# Mutating a minibinder against a molybdopterin synthase sulfur carrier subunit

The starting design was a helical minibinder of 92 residues, modelled against a helix and nearby loops of the molybdopterin synthase sulfur carrier subunit from an unclassified Ferrovum. All structures and outcomes here were computed, and none was measured.

Target sequence: MNVTVKYFASLREKLNLSEEQLTLPQGVNQGDQLKAFLCLRGPQWQKVFQETGPLQIAINQERASWQDIFSDNDEIALFPPVTGG

Starting design: QSYEERLKRILALVEAGIKTEDPEDSAILFVIALAMAEDPDELLDFLKEKYPDYAELFDKIEEARKKSEGALELVKDIAKLVEEFRKKKAAQ

Folding the sequences together gives this model.
């Protein structure tokens, strides 16, 4: 399964990455699973996701829950809670 | 999310890990399932009972988890265990 993941605001800054394409194992198709997958990259990713507070997720530009199912070729946006700007 | 819904999602990851041919993908799915579990040791005991043909694999995964210093090392170790287990099973 191939998806595009976009990182906004402090996530983009701390990761020094705005967007990437991922090939996910078949079975990784929900946001909380994706977050766990990204954290396998190492302590930097774990720390950034922990420090940014409760992250939010959108699928194809629509706000979603972490349990909503995404599909092949979907765009998944990760962003921190709104802090006024 | 209820415990039952969370368990169903964890078991779906485990089943995907069993079915996936790539040992590294299989290992990633098992590690994600363990990371999502409230009690990974209890999950592993349950998996040995639920999937008896794979009990030896889950025993080795349990041992690897106790020795591992991090999730990435655990993925690499489990991928080797999956590959070895599948070769042994195919030879039967």
């Amino acid at each position: 399964m191939n998806v595009t993941v976009k990182y906004f605001a402090s996530l983009r800054e701390k990761l020094n990455l705005s967007e990437e394409q991922l090939t996910l194992p078949q079975g990784v198709n929900q946001g909380d699973q994706l977050k766990a997958f990204l954290c396998l990259r190492g302590p930097q990713w774990q720390k950034v996701f922990q420090e940014t507070g409760p992250l939010q997720i959108a699928i194809n530009q629509e706000r979603a829950s972490w349990q909503d199912i995404f599909s092949d070729n979907d765009e998944i946006a990760l962003f921190p809670p709104v802090t006024g700007g | 999310q209820s415990y039952e819904e969370r368990l169903k999602r964890i078991l779906a990851l485990v089943e995907a890990g069993i079915k996936t041919e790539d040992p590294e993908d299989s290992a990633i799915l098992f590690v994600i399932a363990l990371a999502m579990a409230e009690d990974p040791d209890e999950l592993l005991d349950f998996l040995k009972e639920k999937y008896p043909d794979y009990a030896e694999l889950f025993d080795k995964i349990e041992e690897a988890r106790k020795k591992s210093e991090g999730a990435l090392e655990l993925v690499k170790d489990i991928a080797k265990l999956v590959e070895e287990f599948r070769k042994k099973k195919a030879a039967q």

From the binder's first helix, R9 formed a hydrogen bond with target Q30 and a salt bridge with target D32, while L13 lay against target Q33. From its second helix, D25, I28 and L29 gathered around target P25, with I28 also reaching target F37 and L29 target G27. Binder I32 rested on target A36 and F37, and binder M36 met target Q33. Each variant was made from, and compared with, the best design so far, called the incumbent.

1. With L13A and L29M, predicted binding weakened greatly. Binder L13 had covered target Q33, and binder L29 the target loop at P25 and G27, but the variant had no reliable pose. Alanine removes most of a leucine's packing surface and methionine is more flexible, so either mutation could have loosened the fit.

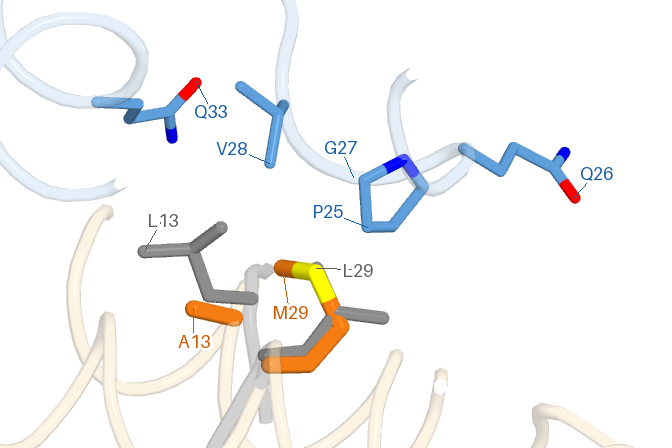
L13A and L29M near target P25, Q26, G27 and Q33, with old side chains gray, new ones orange and target residues blue. Only one of the repeated predictions is pictured each time, with dashes for its possible hydrogen bonds; the text counts only contacts that most of the models share.

2. R9E with L29Y was worth a look because it severely impaired predicted binding. No dependable pose emerged. Glutamate would put a negative charge where arginine had paired with target D32, and tyrosine might crowd the target loop at P25 and G27. Their effects could not be separated.

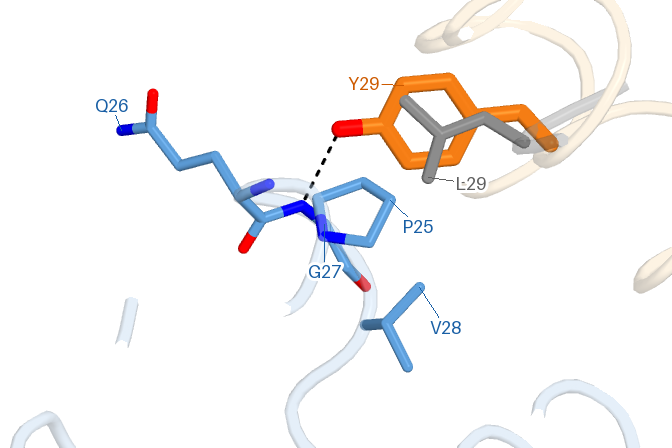
L29Y beside target P25, Q26, G27 and V28.

3. Scoring A16V with I32R suggested far poorer binding, and the binder could not be placed with confidence. Binder A16 had only grazed target Q26 and G27, whereas I32 had sat on target A36 and F37. A long, charged arginine seemed ill suited to that nonpolar patch, although the valine may have contributed.

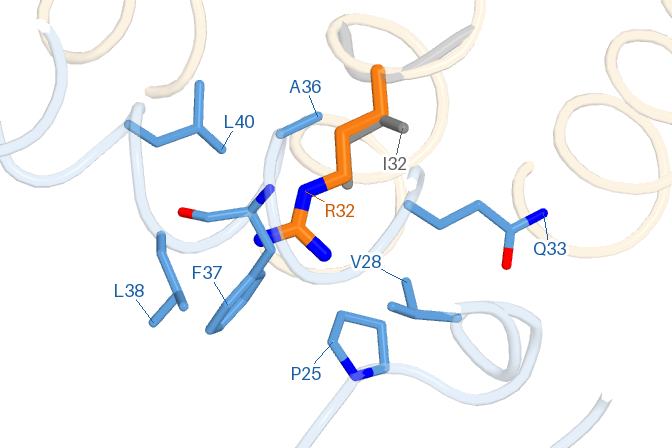
I32R near target Q33, A36, F37 and L40, with the variant laid onto the earlier design's pose.

4. Predicted binding after V75A was on par with that of the incumbent, which was retained. Valine, in the binder's fifth helix, had just brushed target L40, and alanine made no consistent contact. That marginal touch appeared dispensable in this design.

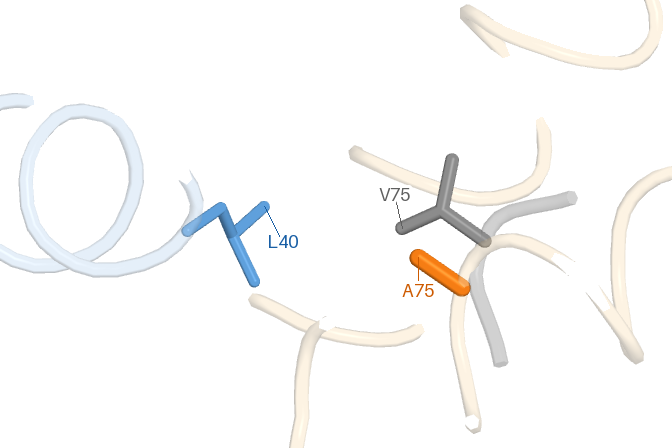
V75A beside target L40.

5. With L13R alone, predicted binding fell sharply and the pose became uncertain. Leucine had offered a compact, nonpolar surface to target Q33. Arginine can hydrogen bond to glutamine, but the result suggested that this site favored close packing over a longer, charged side chain.

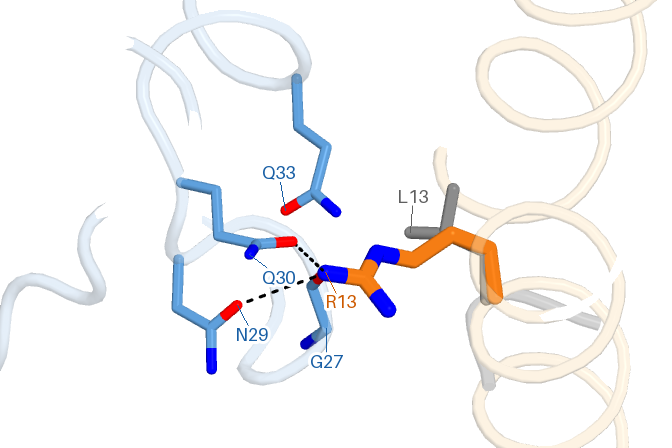
L13R near target G27, N29, Q30 and Q33.

6. The pair T20S and L29A greatly impaired predicted binding, leaving no credible pose. Binder T20, in a loop, had scarcely met target Q26. Shortening L29 would withdraw a more substantial contact from target P25 and G27, making it the likelier cause, though neither mutation was tested alone.

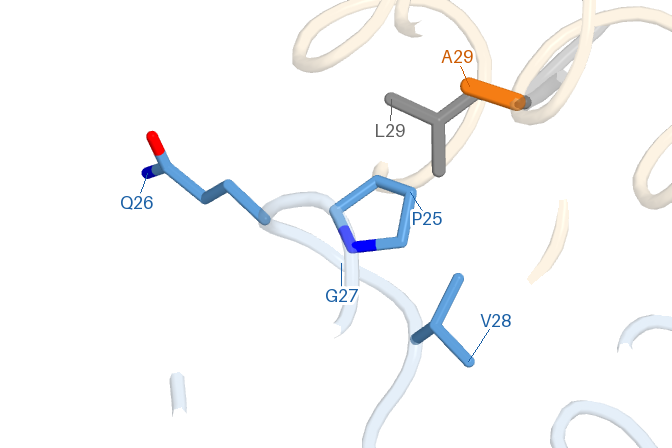
L29A beside target P25, Q26, G27 and V28.

7. Scoring Q1T with I32L pointed to much poorer binding, with no trustworthy pose. Binder Q1 had made only a glancing contact with target Q67. Leucine has the same composition as isoleucine but branches farther from the backbone, which might have spoiled the fit on target A36 and F37. This pair could not settle which mutation mattered.

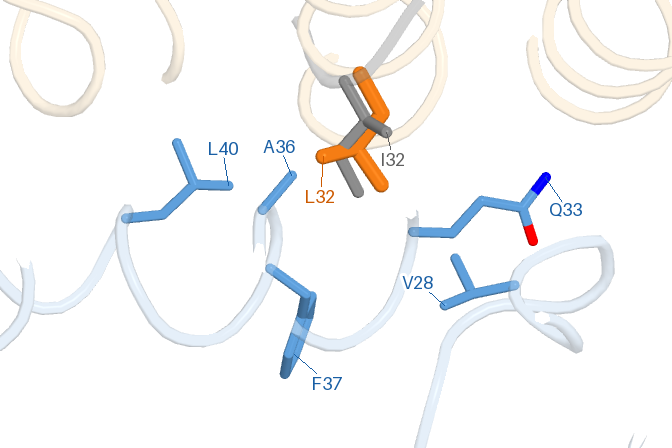
I32L near target Q33, A36, F37 and L40.

8. Predicted binding after I28F was far worse than that of the incumbent. Isoleucine had fitted against target P25 and F37, while the variant found no convincing pose. An aromatic ring can pair well with proline or phenylalanine, but here it may have been too bulky or the wrong shape.

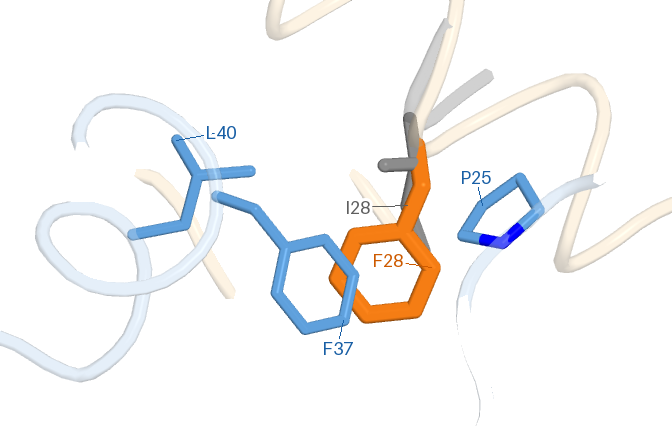
I28F near target P25, F37 and L40.

9. With I28M, predicted binding again weakened greatly and the pose was unreliable. Methionine is nonpolar and close to isoleucine in volume, but unbranched and flexible. Together with the phenylalanine result, this suggested that the surface at target P25 and F37 favored isoleucine's particular shape.

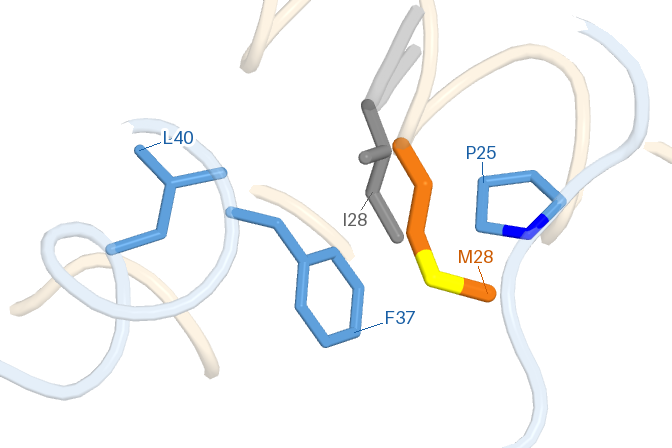
I28M near target P25, F37 and L40.

10. Q1E was worth a look because it greatly improved predicted binding, and the variant became the incumbent. The binder's terminal glutamine had skimmed target Q67, whereas glutamate lay near target D32, a residue of like charge. Binder M36 also lost its packing against target Q33. Neither change would ordinarily help, so the contacts did not explain the gain.

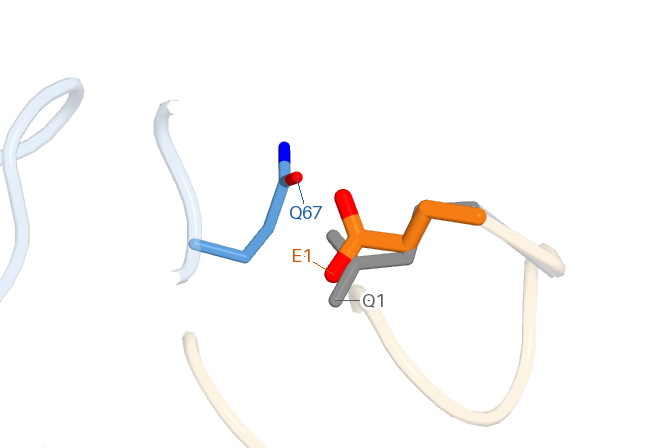
Q1E beside target Q67.

11. Scoring L72I suggested essentially unchanged binding. Leucine, in the binder's fifth helix, had lightly touched target L40, while isoleucine settled against target L40, G42 and P43. Wider contact at this edge brought no clear benefit, and the mutation was not carried forward.

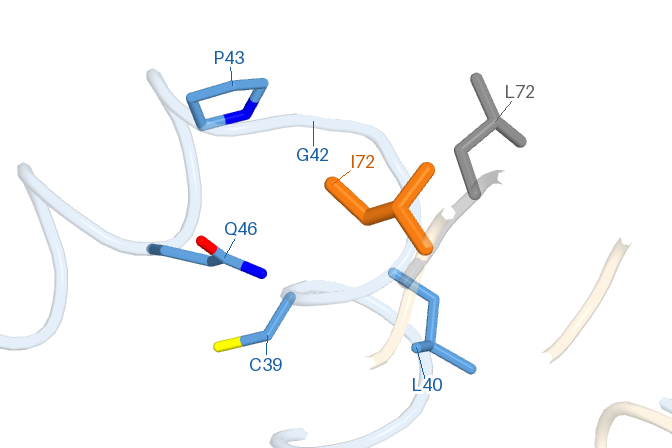
L72I near target L40, G42 and P43.

12. Predicted binding after I28M, now in the Q1E background, was worse than that of the incumbent. This time there was a pose, and methionine met the same target residues as isoleucine: P25, F37 and L40. Binder E1, I32 and M36 even gained packing against target Q67, L40 and Q33, respectively. The contacts did not account for the loss, which again hinted at a preference for the branched side chain.

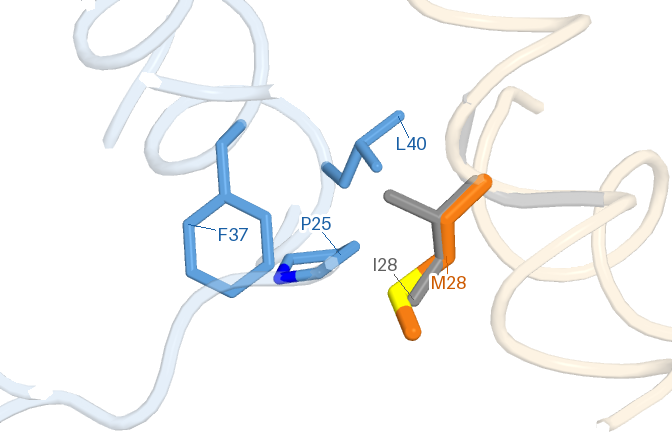
I28M in the Q1E background, near target P25, F37 and L40.

13. With I32L alone, predicted binding weakened greatly. In the incumbent, isoleucine lay against target Q33, A36 and F37. Leucine kept A36 and F37 but exchanged Q33 for L40, farther along the target helix. Moving the branch point had apparently shifted the side chain into a poorer fit, and this mutation could have been enough to explain variant 7.

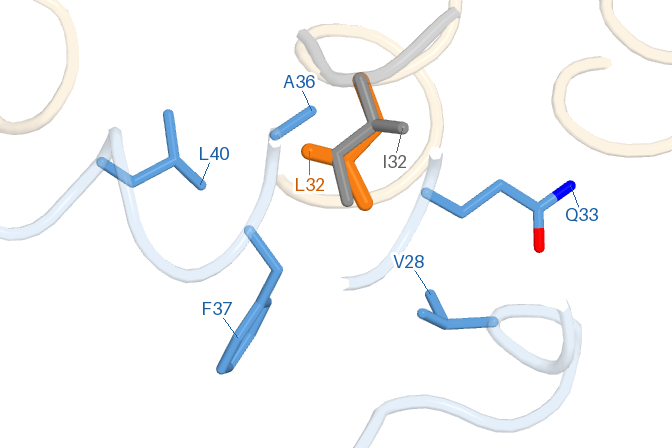
I32L near target Q33, A36, F37 and L40.

14. R9K severely impaired predicted binding, and no reliable pose remained. Arginine had hydrogen bonded to target Q30 while forming a salt bridge with target D32. Lysine keeps the charge but lacks the broad, flat guanidinium group that can serve both partners at once. Positive charge alone seemed insufficient.

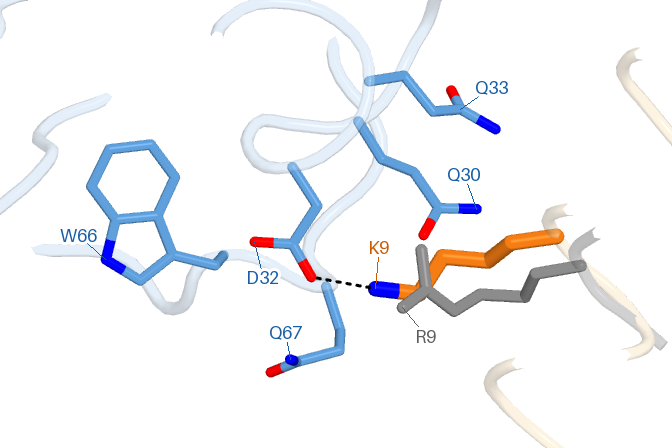
R9K near target Q30, D32, Q33 and Q67.

15. Scoring I32S with M36Y suggested far poorer binding, without a well-defined pose. Small, polar serine would give up most of isoleucine's packing on target Q33, A36 and F37. Tyrosine added bulk where binder M36 had only brushed target D32 and Q33. The sensitivity of binder position 32 made serine a plausible cause, but tyrosine could not be excluded.

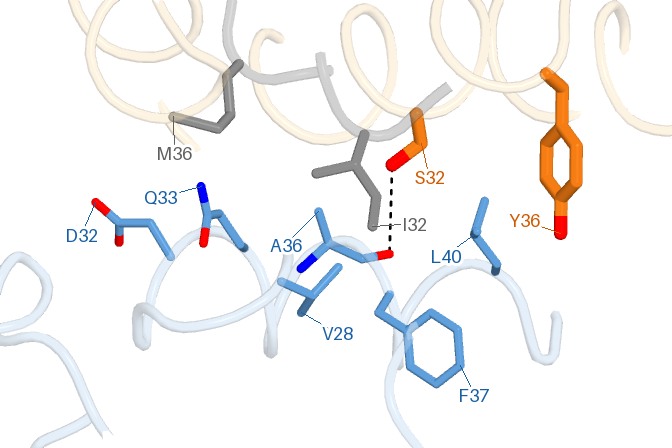
I32S and M36Y near target D32, Q33, A36 and F37.

16. Predicted binding after A35E was about level with that of the incumbent, and the mutation was not kept. Alanine, in the binder's second helix, had made no lasting target contact, while glutamate just reached target A36 and L40. There seemed to be room for a longer side chain, though a carboxylate had little to offer these nonpolar neighbors.

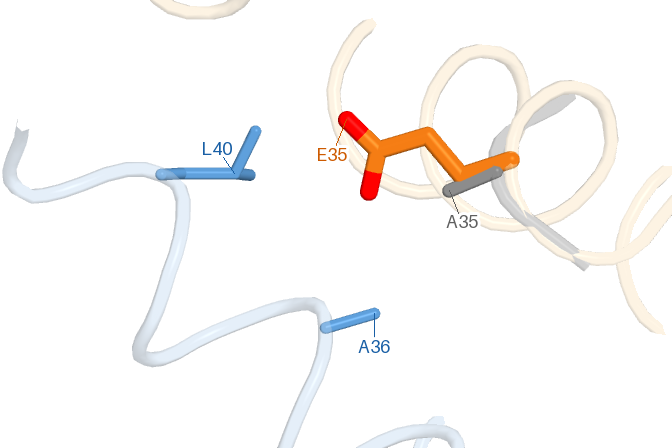
A35E beside target A36 and L40.

17. With I32L and V75S, predicted binding dropped steeply. Binder residue 32 kept its packing on target A36 but lost Q33 and F37. Binder V75 rested on target L40 in this incumbent, and serine did not maintain that contact. Since I32L alone had already caused a large loss, the cost of V75S remained unknown.

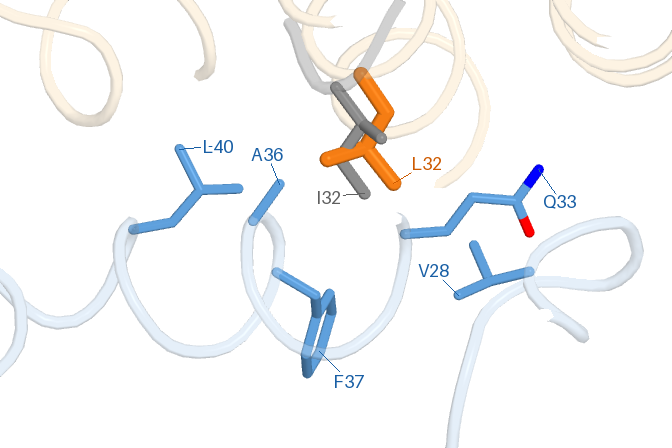
I32L near target Q33, A36, F37 and L40.

18. E1Q with E4K greatly impaired predicted binding. The restored glutamine hydrogen bonded to target Q67, the like-charge pairing with target D32 disappeared, and binder M36 regained its packing on target Q33. Binder position 4 had no consistent target contact before or after. These contacts did not explain the loss, which agreed with the earlier benefit of Q1E, although E4K may have shared responsibility.

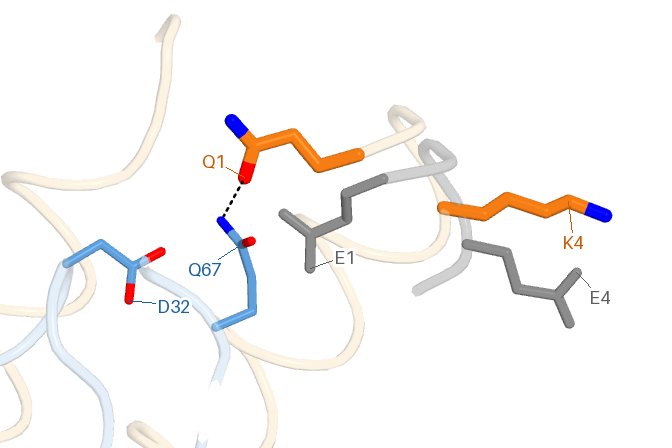
E1Q and E4K with target D32 and Q67.

19. Scoring A35M with M36L suggested better binding, and the variant became the incumbent. Binder M35 lay against target A36 and L40, where alanine had made no regular contact. Binder L36 packed against target D32, replacing methionine's faint touches on D32 and Q33. Methionine's nonpolar reach plausibly suited its neighbors better than glutamate had in variant 16, but the gain could be credited only to the pair.

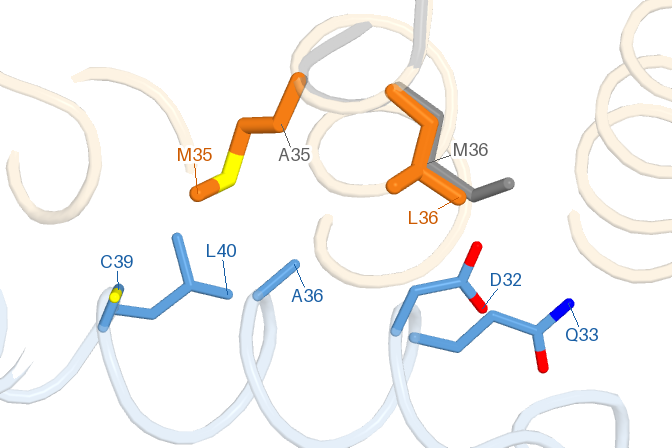
A35M and M36L near target D32, Q33, A36 and L40.

Variant 19 was the best design overall, carrying Q1E, A35M and M36L. Its predicted binding was far better than that of the starting design, and its interface was modelled with confidence.

Final design: ESYEERLKRILALVEAGIKTEDPEDSAILFVIALMLAEDPDELLDFLKEKYPDYAELFDKIEEARKKSEGALELVKDIAKLVEEFRKKKAAQ

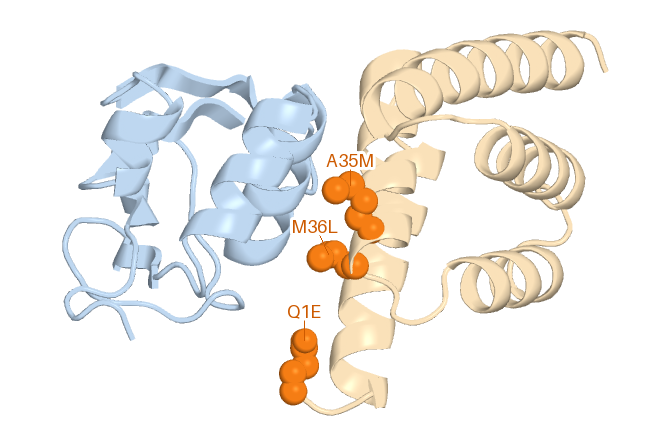
The final complex, with the target pale blue, the binder pale orange and side chains that differ from the start as orange spheres.

For this target, the predictions favored a closely fitted nonpolar surface beside a specific polar anchor. The anchor was arginine at binder position 9, engaging target Q30 and D32, and lysine was no substitute. Isoleucine was preferred at binder position 28, against target P25 and F37, and at position 32, against target Q33, A36 and F37. Even similar replacements, methionine at 28 and leucine at 32, were disfavored, as was phenylalanine at 28. Leucine was favored over arginine at binder position 13, against target Q33. Binder D25 and L29 stayed against the target's P25 loop, although D25 was never varied and L29 was changed only alongside other mutations.

Around that core, the predictions favored glutamate at binder position 1, for reasons the contacts did not reveal, and the combination of methionine at 35 and leucine at 36, which extended packing along the target helix from D32 to L40. Binder positions 72 and 75 tolerated L72I and V75A without gain. The changes to avoid were those that altered the shape or charge of the central side chains, even when they looked conservative.